# Tuning a minibinder against the cobalt import protein CbiO

The chosen site on the cobalt import ATP-binding protein CbiO, from Gammaproteobacteria, posed a mixed chemical problem. A binder had to pair with an exposed strand edge, cover nonpolar side chains bordered by charges, and accommodate a loop bearing tyrosine and arginine. All structures here were modelled, so every effect on binding is a prediction and not a measurement.

Target sequence: MTIALELKQLTKTYPGGVQALRGIDLQVEAGDFYALLGPNGAGKSTTIGIISSLVNKTSGQVNVFGYDLQKDVVNAKRQLGLVPQEFNFNPFETVQQIVVNQAGYYGVERKEAVIRSEKYLKQLDLWEKRGERARMLSGGMKRRLMIARALMHEPKLLILDEPTAGGRYRTSPLDVGLPQGFER

Starting minibinder: PPPFGLNPSEQAELSERIARKILRDVSMVLGTDDIEYISVKYKRINGRDELFVKFRIKGEEEIMRLRILYI

Predicted complex (target, then binder):
């Protein structure tokens, strides 16, 4: 069985003593769809920040398809796509610019990135809007754009960061912040 | 204590609602709107609540899985 994501005793304590993660163990196998859910607060946001290499863990280990995220961040990040909960892109870029630039960030050559943009924008029903500014999209189309963007480097694991269902959960733990590119 | 602070009936209803909502994102990833929800099961694994969702693309026999991890 191939382990796509492994967290071993993952902890995070922020300055000021906030213990966002207190020793999480998690194994995610390849071949399934995965979504992260939890109260809007330090735990989920911190876990996603660590997996994305935007937040430094306090202790523990993170492996993505066997790549240690701390020792080999480039290979680990290439295996992983994340669809964030909230829209977090440059509102002045066009739909096509957003996805092509994302691919370039992961080392995909521009010619190939343009080809992939047609594939994924068509798959997400955004191709006809490829020249429009992202801020002009409906909320549903912005979600589609975030999915298309996450697919551009063709990750082996895609994680969906989902909002918690309404009022039955504690909903206001302090979110200690995400690095640039993520929101609460 | 019951999962999510809910009795079993409320838990089952919430679990299905969550599964169906997240399957909308999965349909976008798969490039099809023809997703058939089959079931959801709740399990507690290593101190964490998890939902195990079964679904398929309408007209296809393959049963696909979505795992929802509470962190």
């Amino acid at each position: 069985m191939t382990i796509a994501l492994e967290l071993k005793q993952l902890t995070k304590t922020y300055p000021g003593g906030v213990q966002a993660l207190r020793g999480i163990d998690l194994q995610v196998e390849a071949g399934d769809f995965y979504a992260l859910l939890g109260p809007n607060g330090a735990g989920k946001s911190t876990t996603i920040g660590i997996i994305s290499s935007l937040v430094n863990k306090t202790s523990g280990q993170v492996n993505v398809f066997g790549y240690d995220l701390q020792k080999d961040v480039v290979n680990a990040k290439r295996q992983l796509g994340l669809v964030p909960q909230e829209f977090n892109f440059n509102p002045f870029e066009t739909v096509q610019q957003i996805v092509v630039n994302q691919a370039g960030y992961y080392g995909v050559e521009r010619k190939e990135a343009v080809i992939r943009s047609e594939k994924y924008l068509k798959q997400l029903d955004l191709w006809e809007k490829r020249g429009e500014r992202a801020r002009m999209l409906s909320g549903g189309m912005k979600r589609r754009l975030m999915i298309a963007r996450a697919l551009m480097h063709e990750p082996k694991l895609l994680i969906l960061d989902e909002p918690t269902a309404g009022g039955r959960y504690r909903t206001s733990p302090l979110d200690v912040g995400l690095p640039q590119g993520f929101e609460r | 204590p019951p999962p999510f602070g809910l009795n079993p009936s409320e838990q089952a209803e919430l679990s299905e609602r969550i599964a169906r909502k997240i399957l909308r994102d999965v349909s976008m990833v798969l490039g099809t709107d023809d997703i058939e929800y089959i079931s959801v099961k709740y399990k507690r694994i290593n101190g964490r609540d998890e939902l195990f969702v079964k679904f398929r693309i309408k007209g296809e026999e393959e049963i696909m899985r979505l795992r929802i991890l509470y962190i």

The 71-residue binder laid its third strand along target Phe33 to Leu37 and its first helix across the neighboring surface. Each step was compared with the reference, the top-ranked design at that point. Mutated residues always belong to the binder.

## Step 1: Asp25→Ala/Arg48→Lys

Binder Asp25, in the first helix, formed a salt bridge with target Arg143 but lay near the like-charged Glu162. Arg48, in the second strand, hydrogen-bonded to the backbone of the target's own Asp25. The pair of mutations was strongly disfavored by the calculation.

Ala25 only grazed target Glu162, Lys48 found no lasting partner, and the binder moved. Losing these polar links probably outweighed any relief from repulsion, though the cost could not be divided between the mutations.

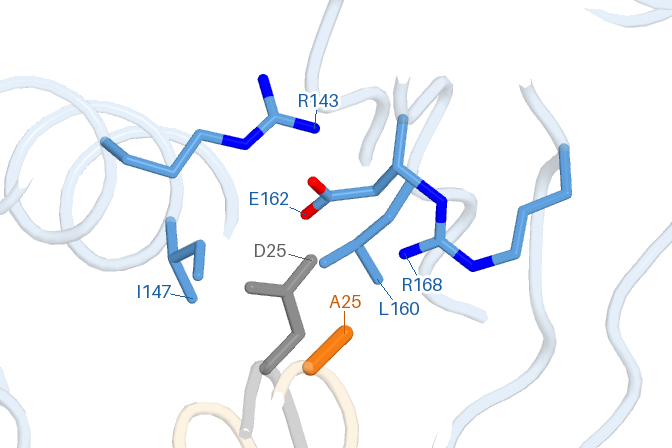
Asp25→Ala near target Arg143 and Glu162, with the old side chain in gray, the new one in orange and target residues in blue. Here and below, any dashes link polar atoms that lie close in one sampled model; only those that persist from model to model count as bonds in the text.

## Step 2: Asn7→Leu/Pro8→Asp

Neither of these N-terminal loop residues had a consistent hold on the target. With both replaced, the modelled interface improved, and this design became the reference.

Leu7 rested against target Tyr169, and Asp8 formed a salt bridge with Arg170. The binder settled differently, bringing its Gln11, Ser15 and Tyr42 onto Tyr169 too. A nonpolar group for the ring and an acid for the arginine plausibly suited this loop, although neither was tested alone.

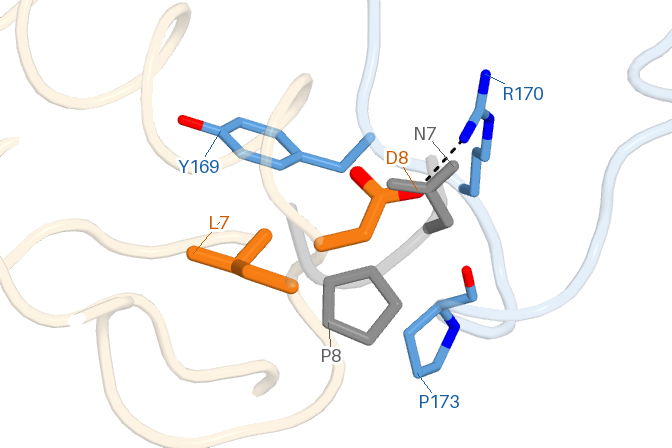
Asn7→Leu/Pro8→Asp beside target Tyr169, Arg170 and Pro173.

## Step 3: Met28→Glu

Helical Met28 nestled among target Leu124, Arg144 and Ile147, with a backbone hydrogen bond to Gln123. The glutamate variant ranked far lower.

Glu28 gained a salt bridge with target Arg144 and still reached Ile147, but lost Leu124 and Gln123 as the binder repositioned. The ion pair apparently could not repay the cost of putting a charge in a largely nonpolar niche.

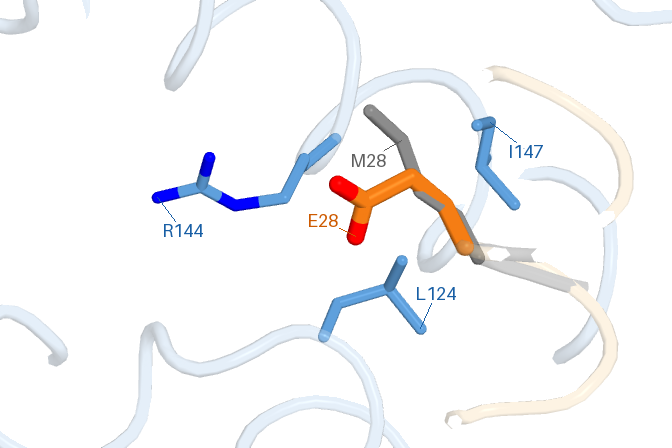
Met28→Glu among target Leu124, Arg144 and Ile147.

## Step 4: Leu69→Glu

Leu69, in the third strand, leaned on target Leu26 and Leu36 while its backbone paired with Ala35 and Leu37. Glutamate here underperformed badly in silico.

Glu69 kept those contacts and added target Tyr34, and in the altered pose binder Lys21 bridged to target Glu162. Yet the binder's Gln11, Ser15 and Ile22 lost contacts. The likely problem was stripping water from a carboxylate between leucines, which offer it no polar partner.

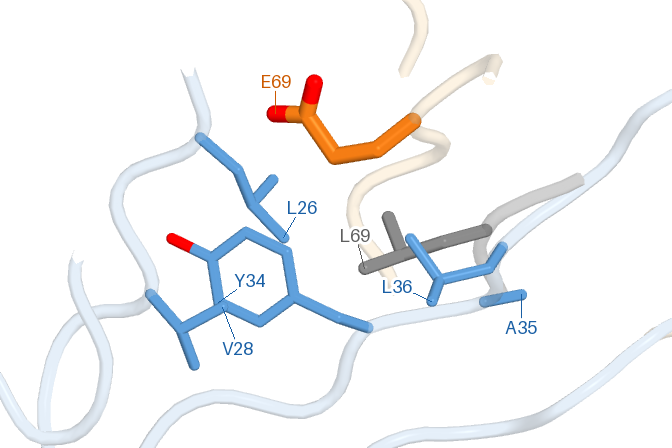
Leu69→Glu against target Leu26, Tyr34 and Leu36.

## Step 5: Lys21→Ala/Leu66→Met

Helical Lys21 merely brushed target Pro163, whereas Leu66, in the third strand, lay against Phe33 and Tyr34. The double mutant came out behind in the prediction.

Ala21 made no lasting contact, Met66 retained only Phe33, and the displaced helix let go of target Tyr169. Branched leucine may have fitted the aromatic pair better, but the lysine's removal could also have mattered.

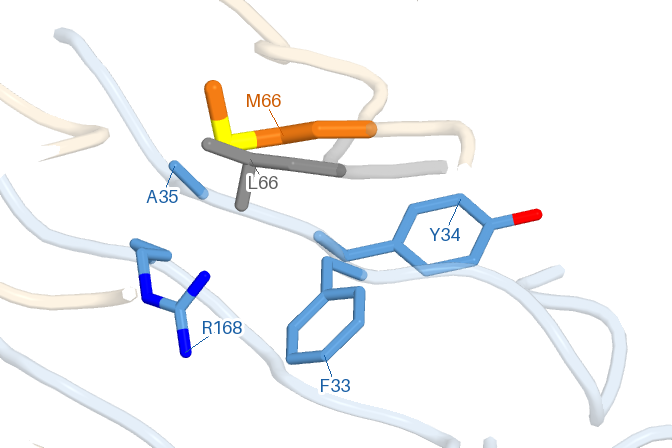
Leu66→Met next to target Phe33 and Tyr34.

## Step 6: Arg67→Ser

Arg67 joined the strand pairing at target Phe33 and Ala35, touched Tyr34, and hydrogen-bonded to the backbone of Gln27. With serine, the modelled interface deteriorated.

The pairing and the Tyr34 contact survived, but the bond to Gln27 vanished and the binder shifted. Serine was presumably too short to provide that extra tether.

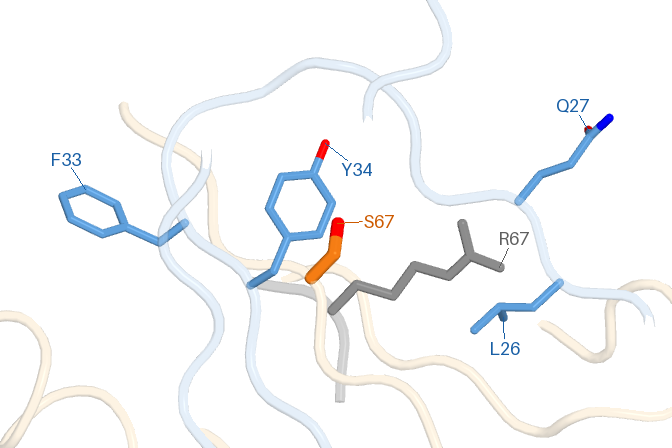
Arg67→Ser near target Gln27, Phe33 and Tyr34.

## Step 7: Ser15→Trp

Ser15, in the first helix, hydrogen-bonded to target Tyr169. Tryptophan in its place ranked lower.

Trp15 established no stable contact, and as the binder moved, its Gln11 and Leu14 also left Tyr169. A small hydroxyl group seemed to fit beside the tyrosine where a bulky indole could not.

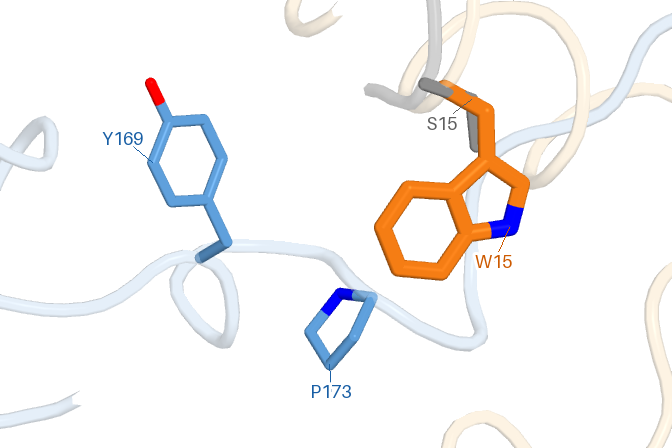
Ser15→Trp near target Tyr169 and Pro173.

## Step 8: Leu14→Thr

Leu14 extended from the same helix onto target Gly167, Arg168 and Tyr169. The calculation disfavored threonine.

Thr14 no longer engaged the loop, and binder Gln11 and Ser15 slipped off Tyr169 in a changed pose. Threonine probably lacked the reach and nonpolar surface needed, and its β-branching is also less suited to a helix.

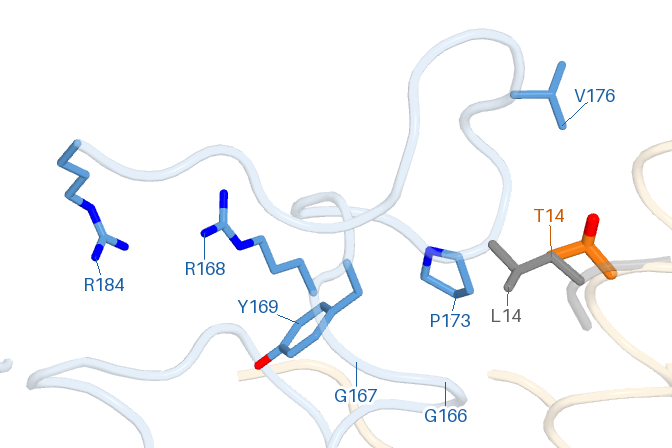
Leu14→Thr beside target Gly167, Arg168 and Tyr169.

## Step 9: Leu6→Val

Leu6 sat in the N-terminal loop without any persistent target contact. The valine variant underperformed in silico.

Val6 was equally unengaged, though binder Ile18 lost touch with target Leu37. The contacts did not explain how this distant mutation exerted its effect.

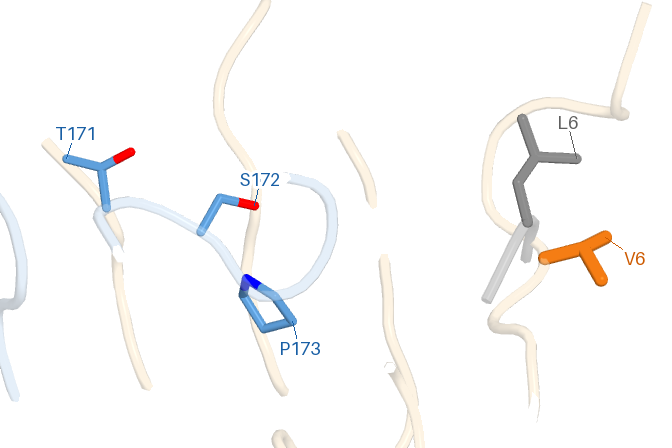
Leu6→Val near target Thr171, Ser172 and Pro173.

## Step 10: Ile71→Leu

The C-terminal Ile71 touched target Leu36, Gly43, Lys44 and Thr47, and its backbone paired with Leu37. Leucine came out ahead in the prediction and was carried into the new reference.

Leu71 preserved all of these contacts except Gly43. With no new partner to account for the gain, one possibility was that moving the branch point outward let the side chain sit more comfortably.

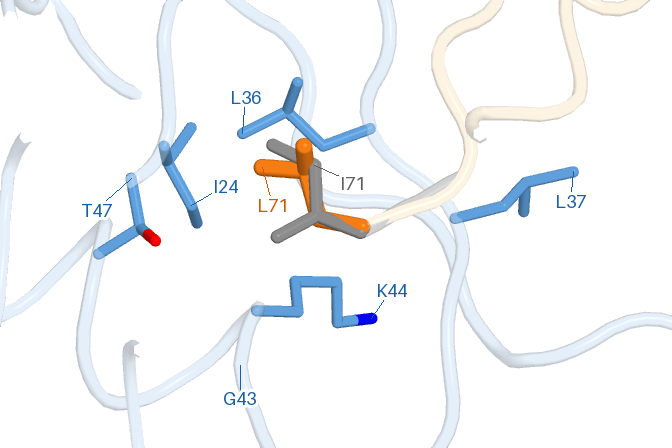
Ile71→Leu among target Leu36, Gly43, Lys44 and Thr47.

## Step 11: Asp25→Ala/Met28→Glu

In the reference, binder Asp25 bridged to target Arg143 and touched Ile147, while Met28 occupied its niche by Leu124, Arg144 and Ile147. On changing both, the modelled interface deteriorated sharply.

Ala25 was disengaged, and Glu28 took over the salt bridge to Arg143 in a shifted complex, keeping Ile147 but abandoning Leu124, Arg144 and Gln123. As in step 3, an ion pair seemed a poor substitute for methionine's nonpolar fit. The alanine's share remained unknown.

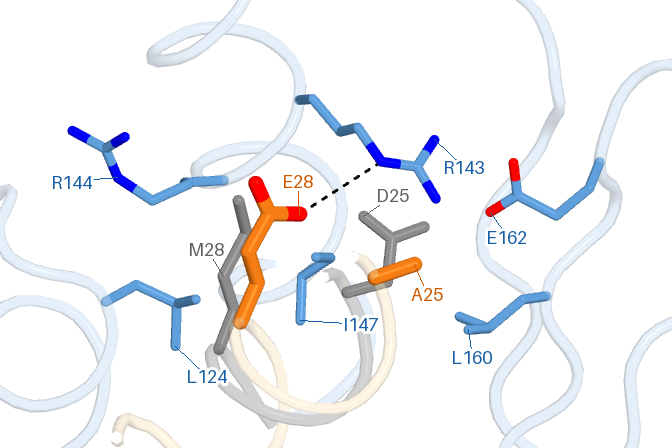
Asp25→Ala/Met28→Glu near target Leu124, Arg143, Arg144 and Ile147.

## Step 12: Gly5→Ala

Gly5, in the N-terminal loop, made no sustained contact with the target. Alanine was favored by the calculation, and the reference was updated to include it.

Ala5 also stayed clear of the target, but binder Leu7 regained its contact with Tyr169, which had lapsed in the preceding reference. Alanine allows fewer backbone conformations than glycine, so it may have steadied the loop in a useful shape.

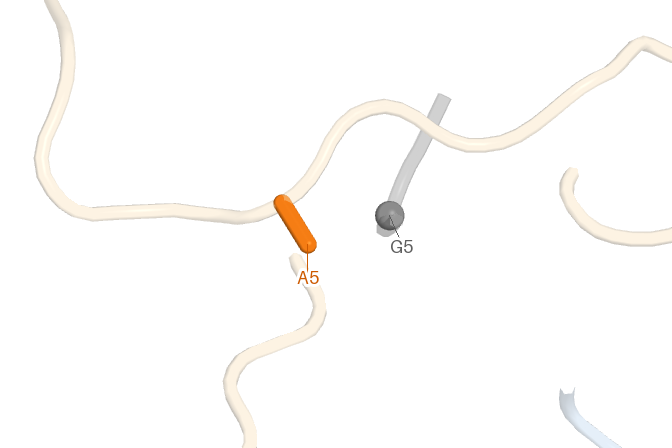
Gly5→Ala, with no target residue close enough to be drawn.

## Step 13: Glu10→Met/Arg65→Lys

Helical Glu10 had no regular target partner. Arg65, in the third strand, formed a salt bridge with target Asp32 and paired with the backbone of Phe33. This combination fell far behind in the prediction.

Met10 gained nothing, and Lys65 kept the pairing but lost the salt bridge. The binder moved, pulling its Leu7 and Gln11 off target Tyr169. Arginine's longer, forked side chain may have held Asp32 better despite the equal charge, though Met10 could have contributed.

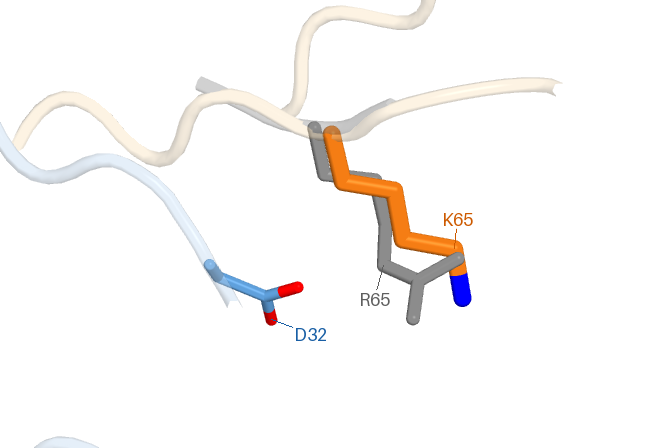
Arg65→Lys beside target Asp32.

## Step 14: Gln11→Glu

Gln11, early in the first helix, lay against target Tyr169 and Arg170. Glutamate ranked about level with it, so the reference was retained.

Glu11 still touched Tyr169 but lost Arg170 and formed no salt bridge. The similar shape evidently sufficed, while a nearby arginine did not guarantee an ion pair.

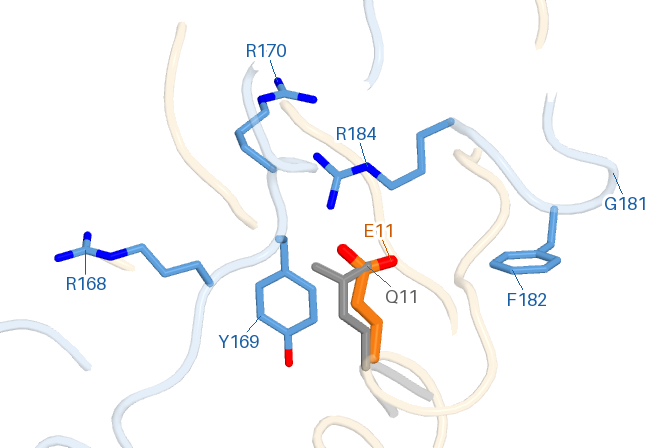
Gln11→Glu near target Arg168, Tyr169 and Arg170.

## Step 15: Ile22→Phe

Ile22, in the first helix, sat against target Ala35 and Glu162. Phenylalanine was heavily disfavored by the calculation.

The ring additionally reached target Leu160 and Pro163, but the binder was displaced, and its Leu7, Gln11 and Leu14 lost contacts with the loop around Tyr169. The larger group likely acted as a wedge, adding local contact at the expense of the overall fit.

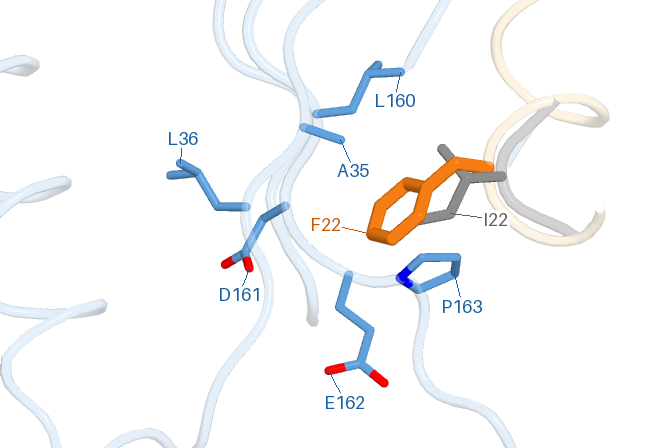
Ile22→Phe among target Ala35, Leu160, Glu162 and Pro163.

## Step 16: Leu69→Lys

In the reference, Leu69 covered target Leu26, Tyr34 and Leu36 from within the paired strand. The lysine variant ranked much lower.

Lys69 maintained the pairing and touched Leu26 and Tyr34, but missed Leu36. Binder Leu14 picked up target Arg168, while Leu7 and Arg48 lost contacts. Together with step 4, this suggested that the patch resisted charge of either sign.

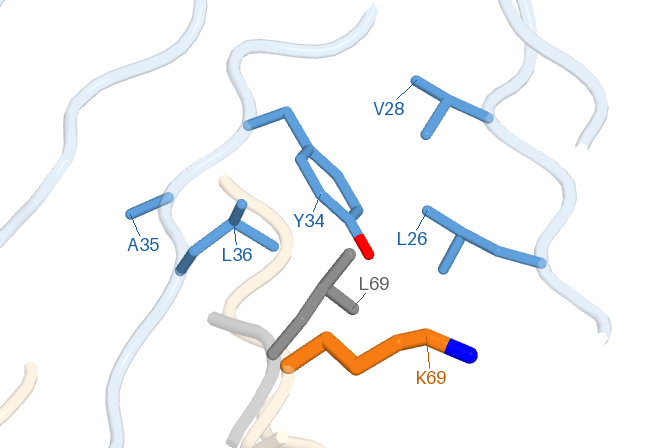
Leu69→Lys against target Leu26, Tyr34 and Leu36.

## Step 17: Glu10→Met/Leu69→Lys

This step combined a change at the unengaged Glu10 with replacement of Leu69 on the target's Leu26, Tyr34 and Leu36 patch. It underperformed in silico by a wide margin.

Met10 remained without a partner, and Lys69 again missed Leu36. The repositioned helix picked up contacts with target Tyr169, Leu37 and Arg143, to no avail. Since Lys69 alone had caused a large drop, it was probably the main liability here.

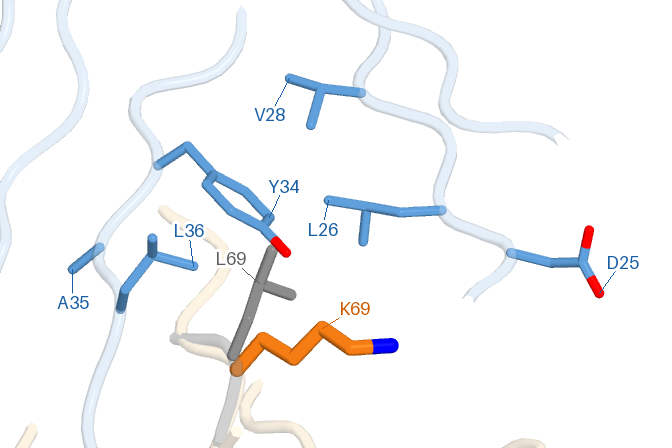
Leu69→Lys near target Leu26, Val28, Tyr34 and Leu36.

## The resulting design and what the target wants

The best design was the reference from step 12, carrying Gly5→Ala/Asn7→Leu/Pro8→Asp/Ile71→Leu. It ranked far higher than the start, and its interface was predicted with confidence.

Final minibinder: PPPFALLDSEQAELSERIARKILRDVSMVLGTDDIEYISVKYKRINGRDELFVKFRIKGEEEIMRLRILYL

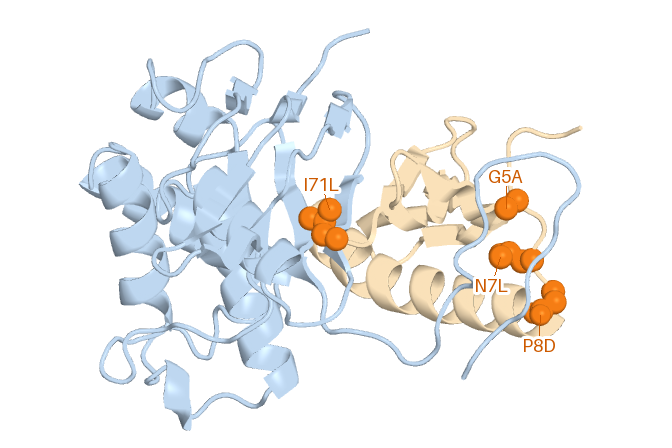
The whole final complex, with the target in pale blue, the binder in pale orange and side chains that differ from the start as orange spheres.

The predictions favored a binder whose third strand, from Arg65 to Leu71, paired with target Phe33 to Leu37. Along it they preferred nonpolar leucines at 69 and 71 and a far-reaching arginine at 67. In the helix, they favored nonpolar Met28 for the target's Leu124 and Ile147 niche, and a moderately sized Ile22 against Ala35.

Around the target's Tyr169 loop, the models favored leucine at binder position 14, a small hydrogen-bonding serine at 15, and the pairing of Leu7 with Asp8, which reached Arg170. Alanine at 5 and leucine at 6 were preferred without direct contact, and position 11 accepted glutamine or glutamate. Binder Asp25, Arg48, Arg65 and Leu66 also seemed worth keeping, although each was changed only alongside another residue.

The predictions argued against charge at binder positions 28 and 69, bulky aromatics at 15 and 22, and short side chains at 14 and 67. They favored added contacts only where the binder's seating on the strand, the nonpolar niche and the tyrosine loop was preserved.